# Fitting a nanobody to a universal stress protein

This site poses a mixed chemical problem: aromatic and aliphatic side chains on loops and helices lie close to acidic ones. A binder must cover the greasy patches without leaving charges and polar groups unpaired. The target is a nucleotide-binding universal stress protein of the UspA family from Selenomonas.

Target sequence: MKNLTRILVPVDSSAGADRAVTLAASLAQATGAVLDVLHVSYFDADTDDEQESWLPASIAGPVGRVGQEALERARKYVPASVTAVYHRRTGIPAEEILGFAAEKQAGLIVIGCRGLGVVEGFLLGSVSQEIVERATVSVVVAR

Starting nanobody: DVQLQASGGGSVQAGGSLRLSCVASQNVGRFIYSGWYRQVPGSQRERVALIFRDYTRVAGSVEGRFTISRDNAKNSIYLQMNNLKPEDSAVYYCRALYRRYYWGQGTQVTVSS

This is the structural model for those sequences.
């Protein structure tokens, strides 16, 4: 069995991400792997992400979530015993997540079941579905 | 890799019109984000128009005069500039998001009074 040295958990500010981080942190603790916590936004926080004045609230709310808030939320679910590194990337979420996993040679990606809160319907969100379909490493869907 | 080629700049008298085009070097399908920016020497590049998904907006200084559009089948982004003013003179750059953010090389627009 190849050593599991890095676990990637992409996050936003959803309950699904909270469950994914909780599971990923447990796996990292059990295996000794480093936990990479990654947030991807469509816009840069320093240059473009403060473009909420350019986007109406109906658009800015869903896509303009500040990456710092998502990463800070994730920290609440990571025990001190786990070595975690927090990352921000700008681009298309599925593309950046898959690229990051390859770049860091992650052995596992842990994702949420996207945002239904109550897990009714068991549908994957579009990002989670694309990761499941395209990843070249094992993917765990946290429920 | 995708390359963005901006064109359509040139010299025009005030009140005139120009249409800028930005063409991707390969078939990209569609862009999630498309934008036009301009830069006057000595200043930072500023956004003048964007498309994000189906939402469009232009800067207040060009509202009613500039229109951004796209043609995903032609891998192209356009900026229609009407009623041009000398203060619109700048190098214009396109920017688009397809897997990664890309910049075009810029095209000069010069408006004379």

All structures and binding effects here come from prediction, not experiment. Numbering runs sequentially along each chain rather than following an antibody scheme. Each step mutates the reference, the best nanobody so far, which changes only when a variant beats it.

## Step 1: phenylalanine 52 to serine, tyrosine 55 to methionine

In the binder's CDR2 loop, Phe52 rests against target Tyr42, Phe43 and Ile59, and Tyr55 against Leu55, Pro56 and Ile59. Predicted affinity is lower, and no reliable pose emerges. Removing both rings plausibly uncovers the hydrophobic patch.

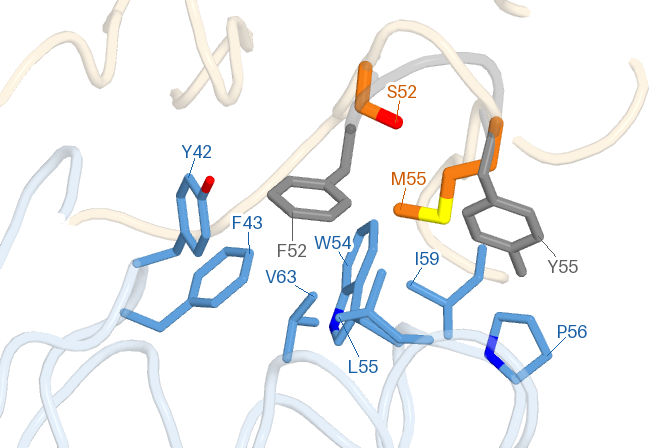
Phenylalanine 52 to serine and tyrosine 55 to methionine, overlaid on the reference pose near target Tyr42, Phe43 and Ile59, with old side chains gray, new ones orange and target residues blue. Here and below, any dashes link polar atoms that lie close in one sampled model; the text goes by what most predictions agree on, which may be fewer bonds.

## Step 2: alanine 59 to valine, leucine 97 to arginine, arginine 99 to phenylalanine

Ala59 touches target Trp54. In CDR3, Leu97 lies against target Tyr42, Gly91 and Ile92, while Arg99 pairs with Glu95. Computed binding goes down. The pose is uncertain, but putting charge on a greasy surface and breaking a salt bridge could both cost.

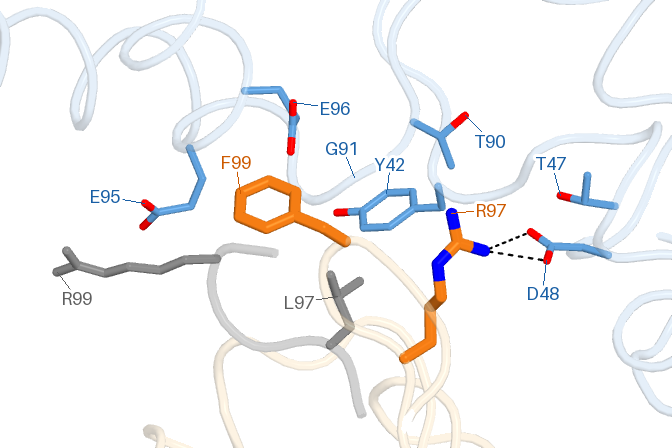
Leucine 97 to arginine and arginine 99 to phenylalanine, near target Tyr42 and Glu95.

## Step 3: arginine 95 to lysine, tyrosine 98 to tryptophan

CDR3's Arg95 forms a salt bridge with target Asp48, and Tyr98 grazes Ile92. Predicted affinity is about level, so the reference stays. Lysine keeps the bridge and hydrogen-bonds to target Thr47, while tryptophan remains peripheral. The chemistry seems largely conserved.

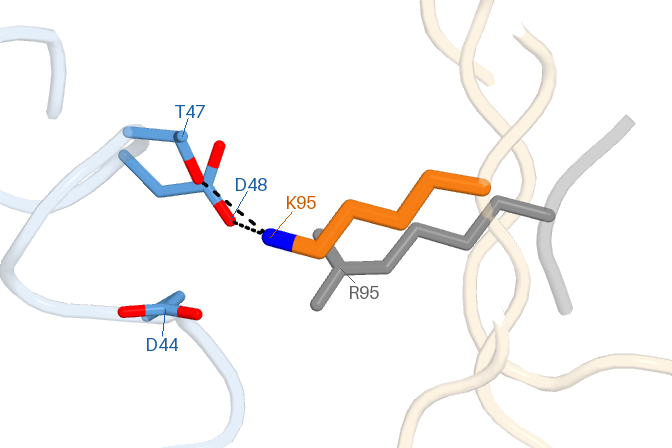
Arginine 95 to lysine, near target Thr47 and Asp48.

## Step 4: arginine 53 to phenylalanine, tyrosine 98 to serine, arginine 100 to glycine

All make only glancing contact: Arg53 with target Tyr42 and Val63, Tyr98 with Ile92, Arg100 with Glu96. The variant outperforms in silico and becomes the reference. Phe53 settles against target Tyr42, Phe122 and Leu123, while Ser98 and Gly100 touch little. The added hydrophobic contact may help, though framework Arg47 loses its bridge to target Asp48.

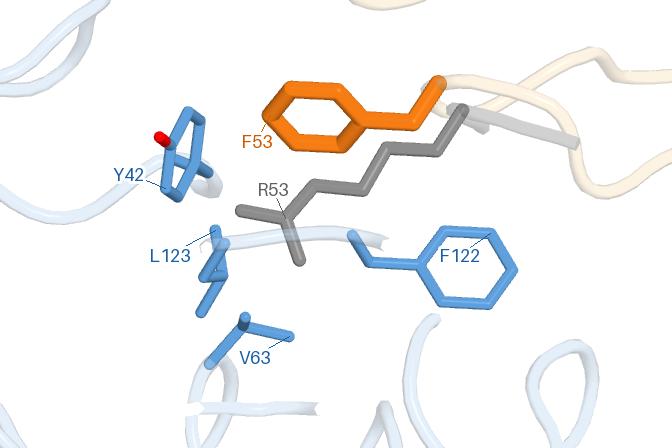
Arginine 53 to phenylalanine, near target Tyr42, Phe122 and Leu123.

## Step 5: phenylalanine 52 to tyrosine, aspartate 54 to threonine, serine 98 to alanine

Phe52 sits among target Tyr42, Phe43, Leu55, Ile59 and Val63. Its CDR2 neighbor Asp54 skims target Phe122, and Ser98 skims Ile92. Computed binding goes down sharply, with no dependable placement. A hydroxyl may fit poorly in Phe52's oily surroundings.

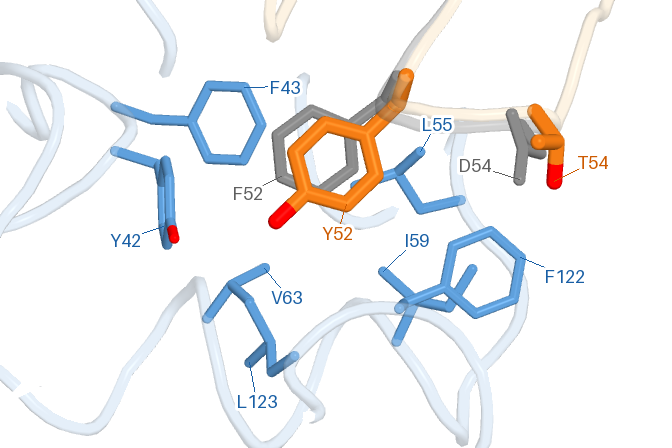
Phenylalanine 52 to tyrosine and aspartate 54 to threonine, overlaid on the reference pose near target Phe43 and Phe122.

## Step 6: aspartate 54, tyrosine 55 and arginine 99, each to isoleucine

Tyr55 covers target Leu55, Pro56 and Ile59, whereas Asp54 only brushes Phe122 and Arg99 brushes Glu96. This variant underperforms in silico, and its position is unresolved. Branched isoleucine may be a poor substitute for the flat ring.

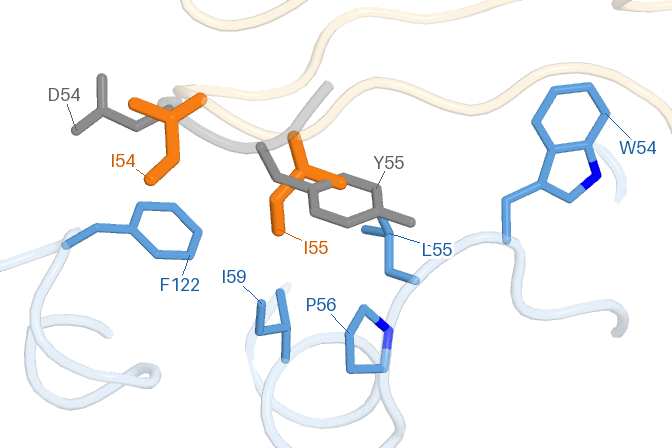
Aspartate 54 and tyrosine 55 to isoleucine, near target Pro56 and Phe122.

## Step 7: phenylalanine 53 to glycine, serine 98 to tyrosine

Phe53 contacts target Tyr42, Phe122 and Leu123, while Ser98 hardly reaches Ile92. Predicted affinity is much higher, and both mutations carry forward. Gly53 gives up most of its packing, but Tyr98 now bonds backbone to backbone with target Ile92, and both touches and hydrogen-bonds to Glu95. Binder Tyr33 and Tyr55 also gain hydrogen bonds. Since Tyr98 was marginal in the starting design, its new role probably depends on the glycines now at 53 or 100.

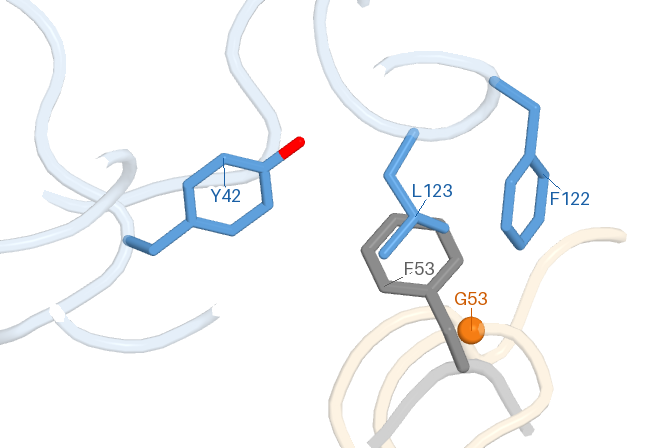
Phenylalanine 53 to glycine, near target Tyr42, Phe122 and Leu123.

## Step 8: tyrosine 33 to leucine, arginine 57 to tryptophan

CDR1's Tyr33 touches target Phe43 and hydrogen-bonds to Gln51. CDR2's Arg57 lies on target Trp54 and bonds to the backbone there and at Ser53. Computed binding goes far down, leaving no trustworthy pose. Lost polar contacts or tryptophan's bulk could be responsible.

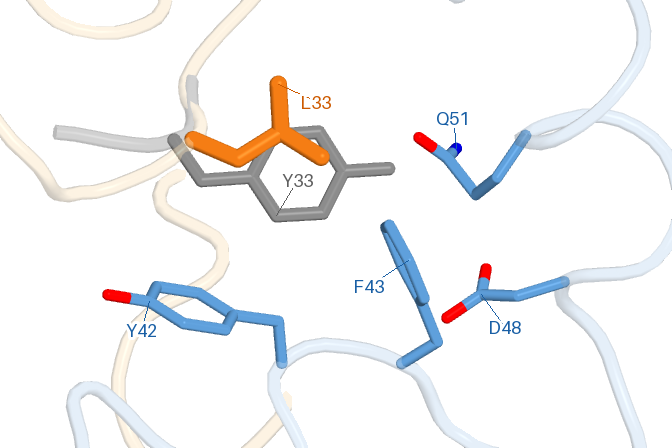
Tyrosine 33 to leucine, overlaid on the reference pose near target Phe43 and Gln51.

## Step 9: valine 58 to proline, tyrosine 98 to asparagine

CDR2's Val58 grazes target Trp54, and Tyr98 engages Ile92 and Glu95. Predicted affinity is far lower, and the complex is poorly defined. Asparagine probably lacks tyrosine's reach, and proline may distort the backbone.

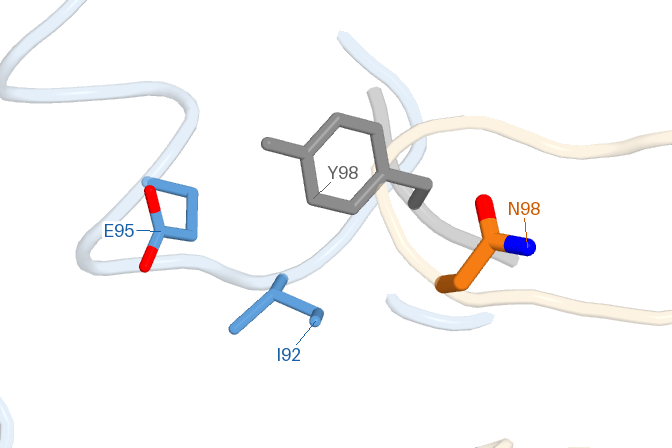
Tyrosine 98 to asparagine, near target Ile92 and Glu95.

## Step 10: tyrosine 55 to tryptophan, arginine 99 to phenylalanine

Tyr55 supplements its packing with a hydrogen bond to the target's Trp54 backbone. Arg99 now forms salt bridges with target Glu96 and Glu103. The pair underperforms badly in silico. No convincing pose results, but phenylalanine cannot pair with acids, and tryptophan lacks tyrosine's hydroxyl.

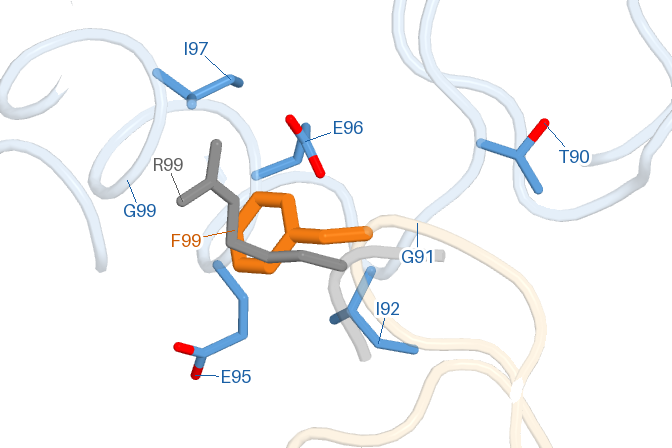
Arginine 99 to phenylalanine, overlaid on the reference pose near target Glu95 and Glu96.

## Step 11: glycine 53 to phenylalanine, arginine 99 to methionine

Gly53 skims target Phe122 and Leu123, and Arg99 bridges to Glu96 and Glu103. Computed binding goes down steeply. Phe53 reaches target Tyr42, but Met99 barely meets the acidic helix. The missing charge is the likelier cause, because a neutral chain cannot replace those bridges.

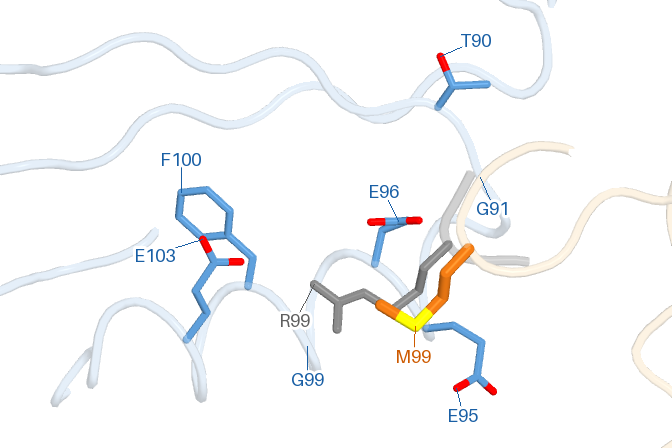
Arginine 99 to methionine, near target Glu95, Glu96 and Glu103.

## Step 12: alanine 59 to tyrosine, tyrosine 98 to phenylalanine, glycine 100 to asparagine

Ala59 abuts target Trp54, Tyr98 hydrogen-bonds to Glu95, and Gly100 pairs backbones with Thr90. Predicted affinity is much lower, with no settled orientation. Crowding at 59 or 100, or the missing hydroxyl at 98, might explain it.

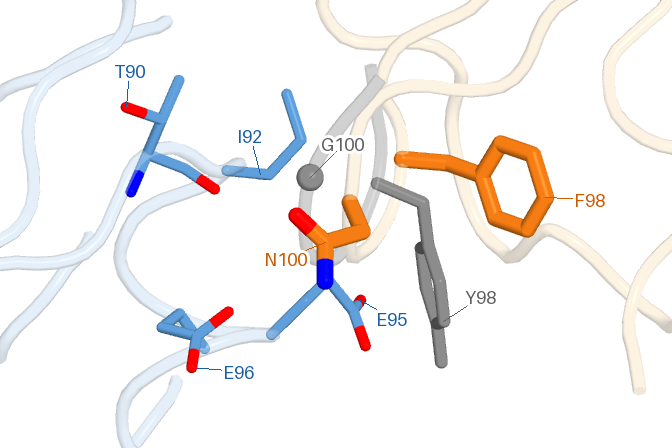
Tyrosine 98 to phenylalanine and glycine 100 to asparagine, overlaid on the reference pose near target Thr90 and Glu95.

## Step 13: arginine 57 to lysine, leucine 97 to proline

Arg57 holds target Ser53 and Trp54, while Leu97 nestles against Tyr42, Thr90, Gly91 and Ile92. The variant underperforms by a wide margin in silico. Lys57 retains most of its contacts, but Pro97 disengages, the pose shifts, and Tyr98 loses its backbone bond. Proline probably disrupts CDR3.

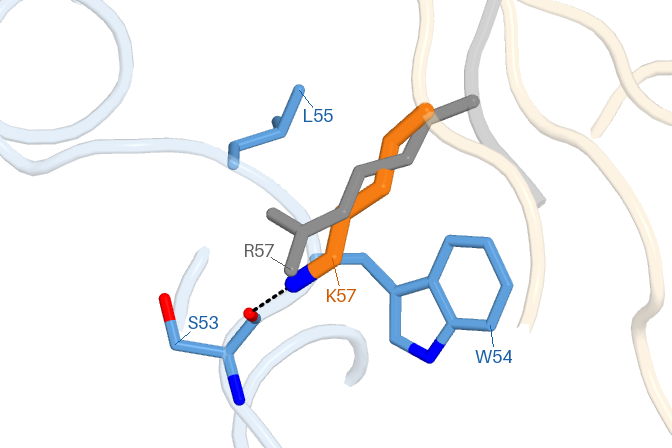
Arginine 57 to lysine, near target Ser53 and Trp54.

## Step 14: aspartate 54 to tryptophan, tyrosine 98 to leucine, arginine 99 to serine

Asp54 brushes target Phe122, while Tyr98 and Arg99 grip the acidic helix. Computed binding goes down heavily. Binder Trp54 gains packing against target Phe122, but Leu98 and Ser99 scarcely touch, and Gly100 loses its backbone bond. The peripheral gain apparently cannot offset a loosened CDR3.

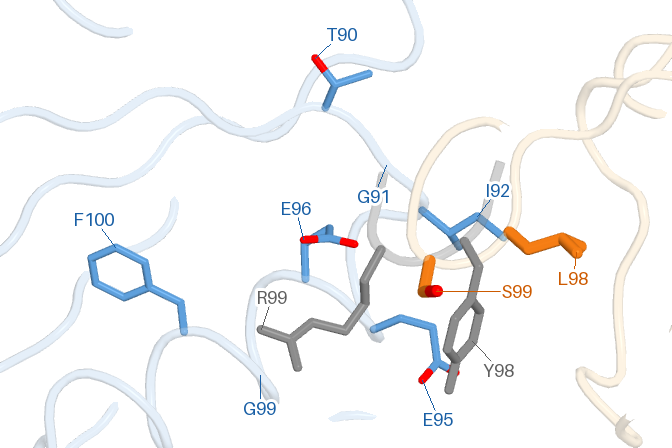
Tyrosine 98 to leucine and arginine 99 to serine, near target Ile92, Glu95 and Glu96.

## Step 15: tyrosine 33 to asparagine, glycine 53 to phenylalanine, arginine 57 to lysine

Tyr33 contacts target Phe43 and Gln51, Gly53 skims Phe122 and Leu123, and Arg57 holds Ser53 and Trp54. Predicted affinity is higher, making this the reference. Asn33 hydrogen-bonds to target Gln51 and the Tyr42 backbone. Phe53 and binder Ile32 pack against target Tyr42, and Lys57 stays on Trp54 without arginine's backbone bonds. Closer engagement of Tyr42 may explain the gain, though no mutation is isolated. Phe53 and Lys57 are evidently tolerated, which points to their companion mutations in steps 11 and 13.

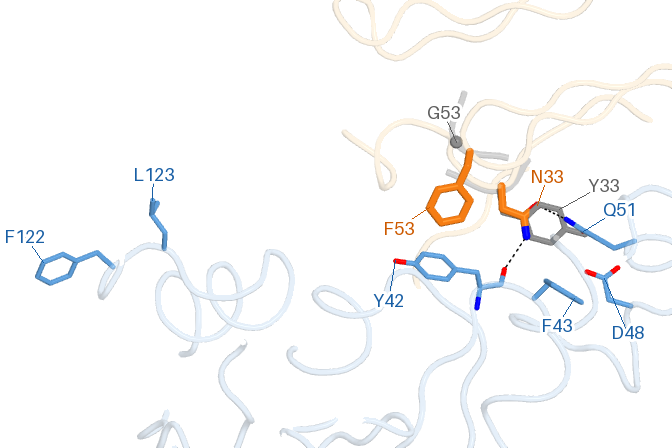
Tyrosine 33 to asparagine and glycine 53 to phenylalanine, near target Tyr42 and Gln51.

## Step 16: isoleucine 32 to leucine, tyrosine 55 to threonine, lysine 57 to tyrosine

CDR1's Ile32 touches target Tyr42 and Ile92, Tyr55 covers Leu55, Pro56 and Ile59, and Lys57 lies on Trp54. Computed binding goes down markedly. Leu32 makes only light contact, Thr55 nothing steady, and Tyr57 meets target Ile59 instead. The hydrophobic surface seems less well covered.

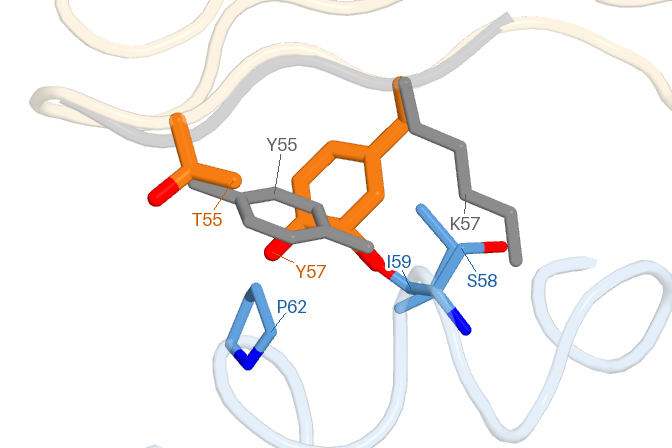
Tyrosine 55 to threonine and lysine 57 to tyrosine near target Ile59 and Pro62, with the old binder overlaid on the new pose.

## Step 17: leucine 50 to phenylalanine, tyrosine 55 to glutamate, tyrosine 98 to lysine

CDR2's Leu50 touches target Trp54 and Leu55, Tyr55 spans Trp54 to Ile59, and Tyr98 engages Ile92 and Glu95. The variant underperforms in silico. Phe50 keeps leucine's partners, but Glu55 retains only target Pro56. Lys98 preserves the backbone bond while losing the hydrogen bond to Glu95. Replacing the tyrosines probably accounts for the decline.

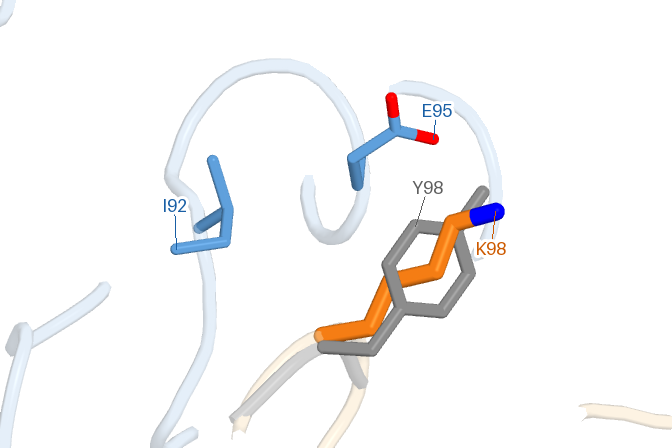
Tyrosine 98 to lysine, near target Ile92 and Glu95.

## The final design

The best design comes from step 15, with a confidently modelled interface and much higher predicted affinity than the start. Its net mutations are tyrosine 33 to asparagine, arginine 53 to phenylalanine, arginine 57 to lysine and arginine 100 to glycine.

Final nanobody: DVQLQASGGGSVQAGGSLRLSCVASQNVGRFINSGWYRQVPGSQRERVALIFFDYTKVAGSVEGRFTISRDNAKNSIYLQMNNLKPEDSAVYYCRALYRGYYWGQGTQVTVSS

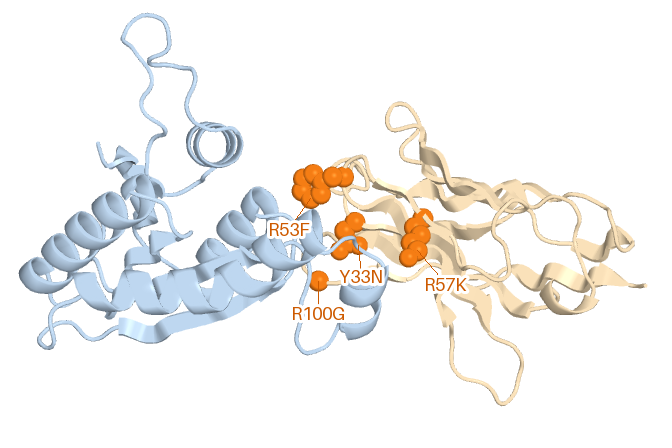
The final complex, with the target pale blue, the binder pale orange and side chains differing from the start as orange spheres.

## What this target wants

Because mutations came in groups, individual preferences are inferences. On the hydrophobic face, the predictions favor binder Phe52 in the cluster around target Phe43, Tyr55 over Pro56 and Ile59, and aliphatic Ile32 and Leu97 against Tyr42 and Ile92. They also favor a hydrogen-bonding residue at binder 33, with Leu50, a long basic side chain at 57 and small Ala59 around target Trp54. Binder position 53 accepts glycine or phenylalanine, depending on context.

On the acidic side, they favor binder Tyr98 against target Glu95, Arg99 bridging to Glu96 and Glu103, and Gly100 pairing backbones with Thr90. They disfavor replacing the rings at binder 52 and 55, removing the charge at 99, or putting proline or arginine at 97.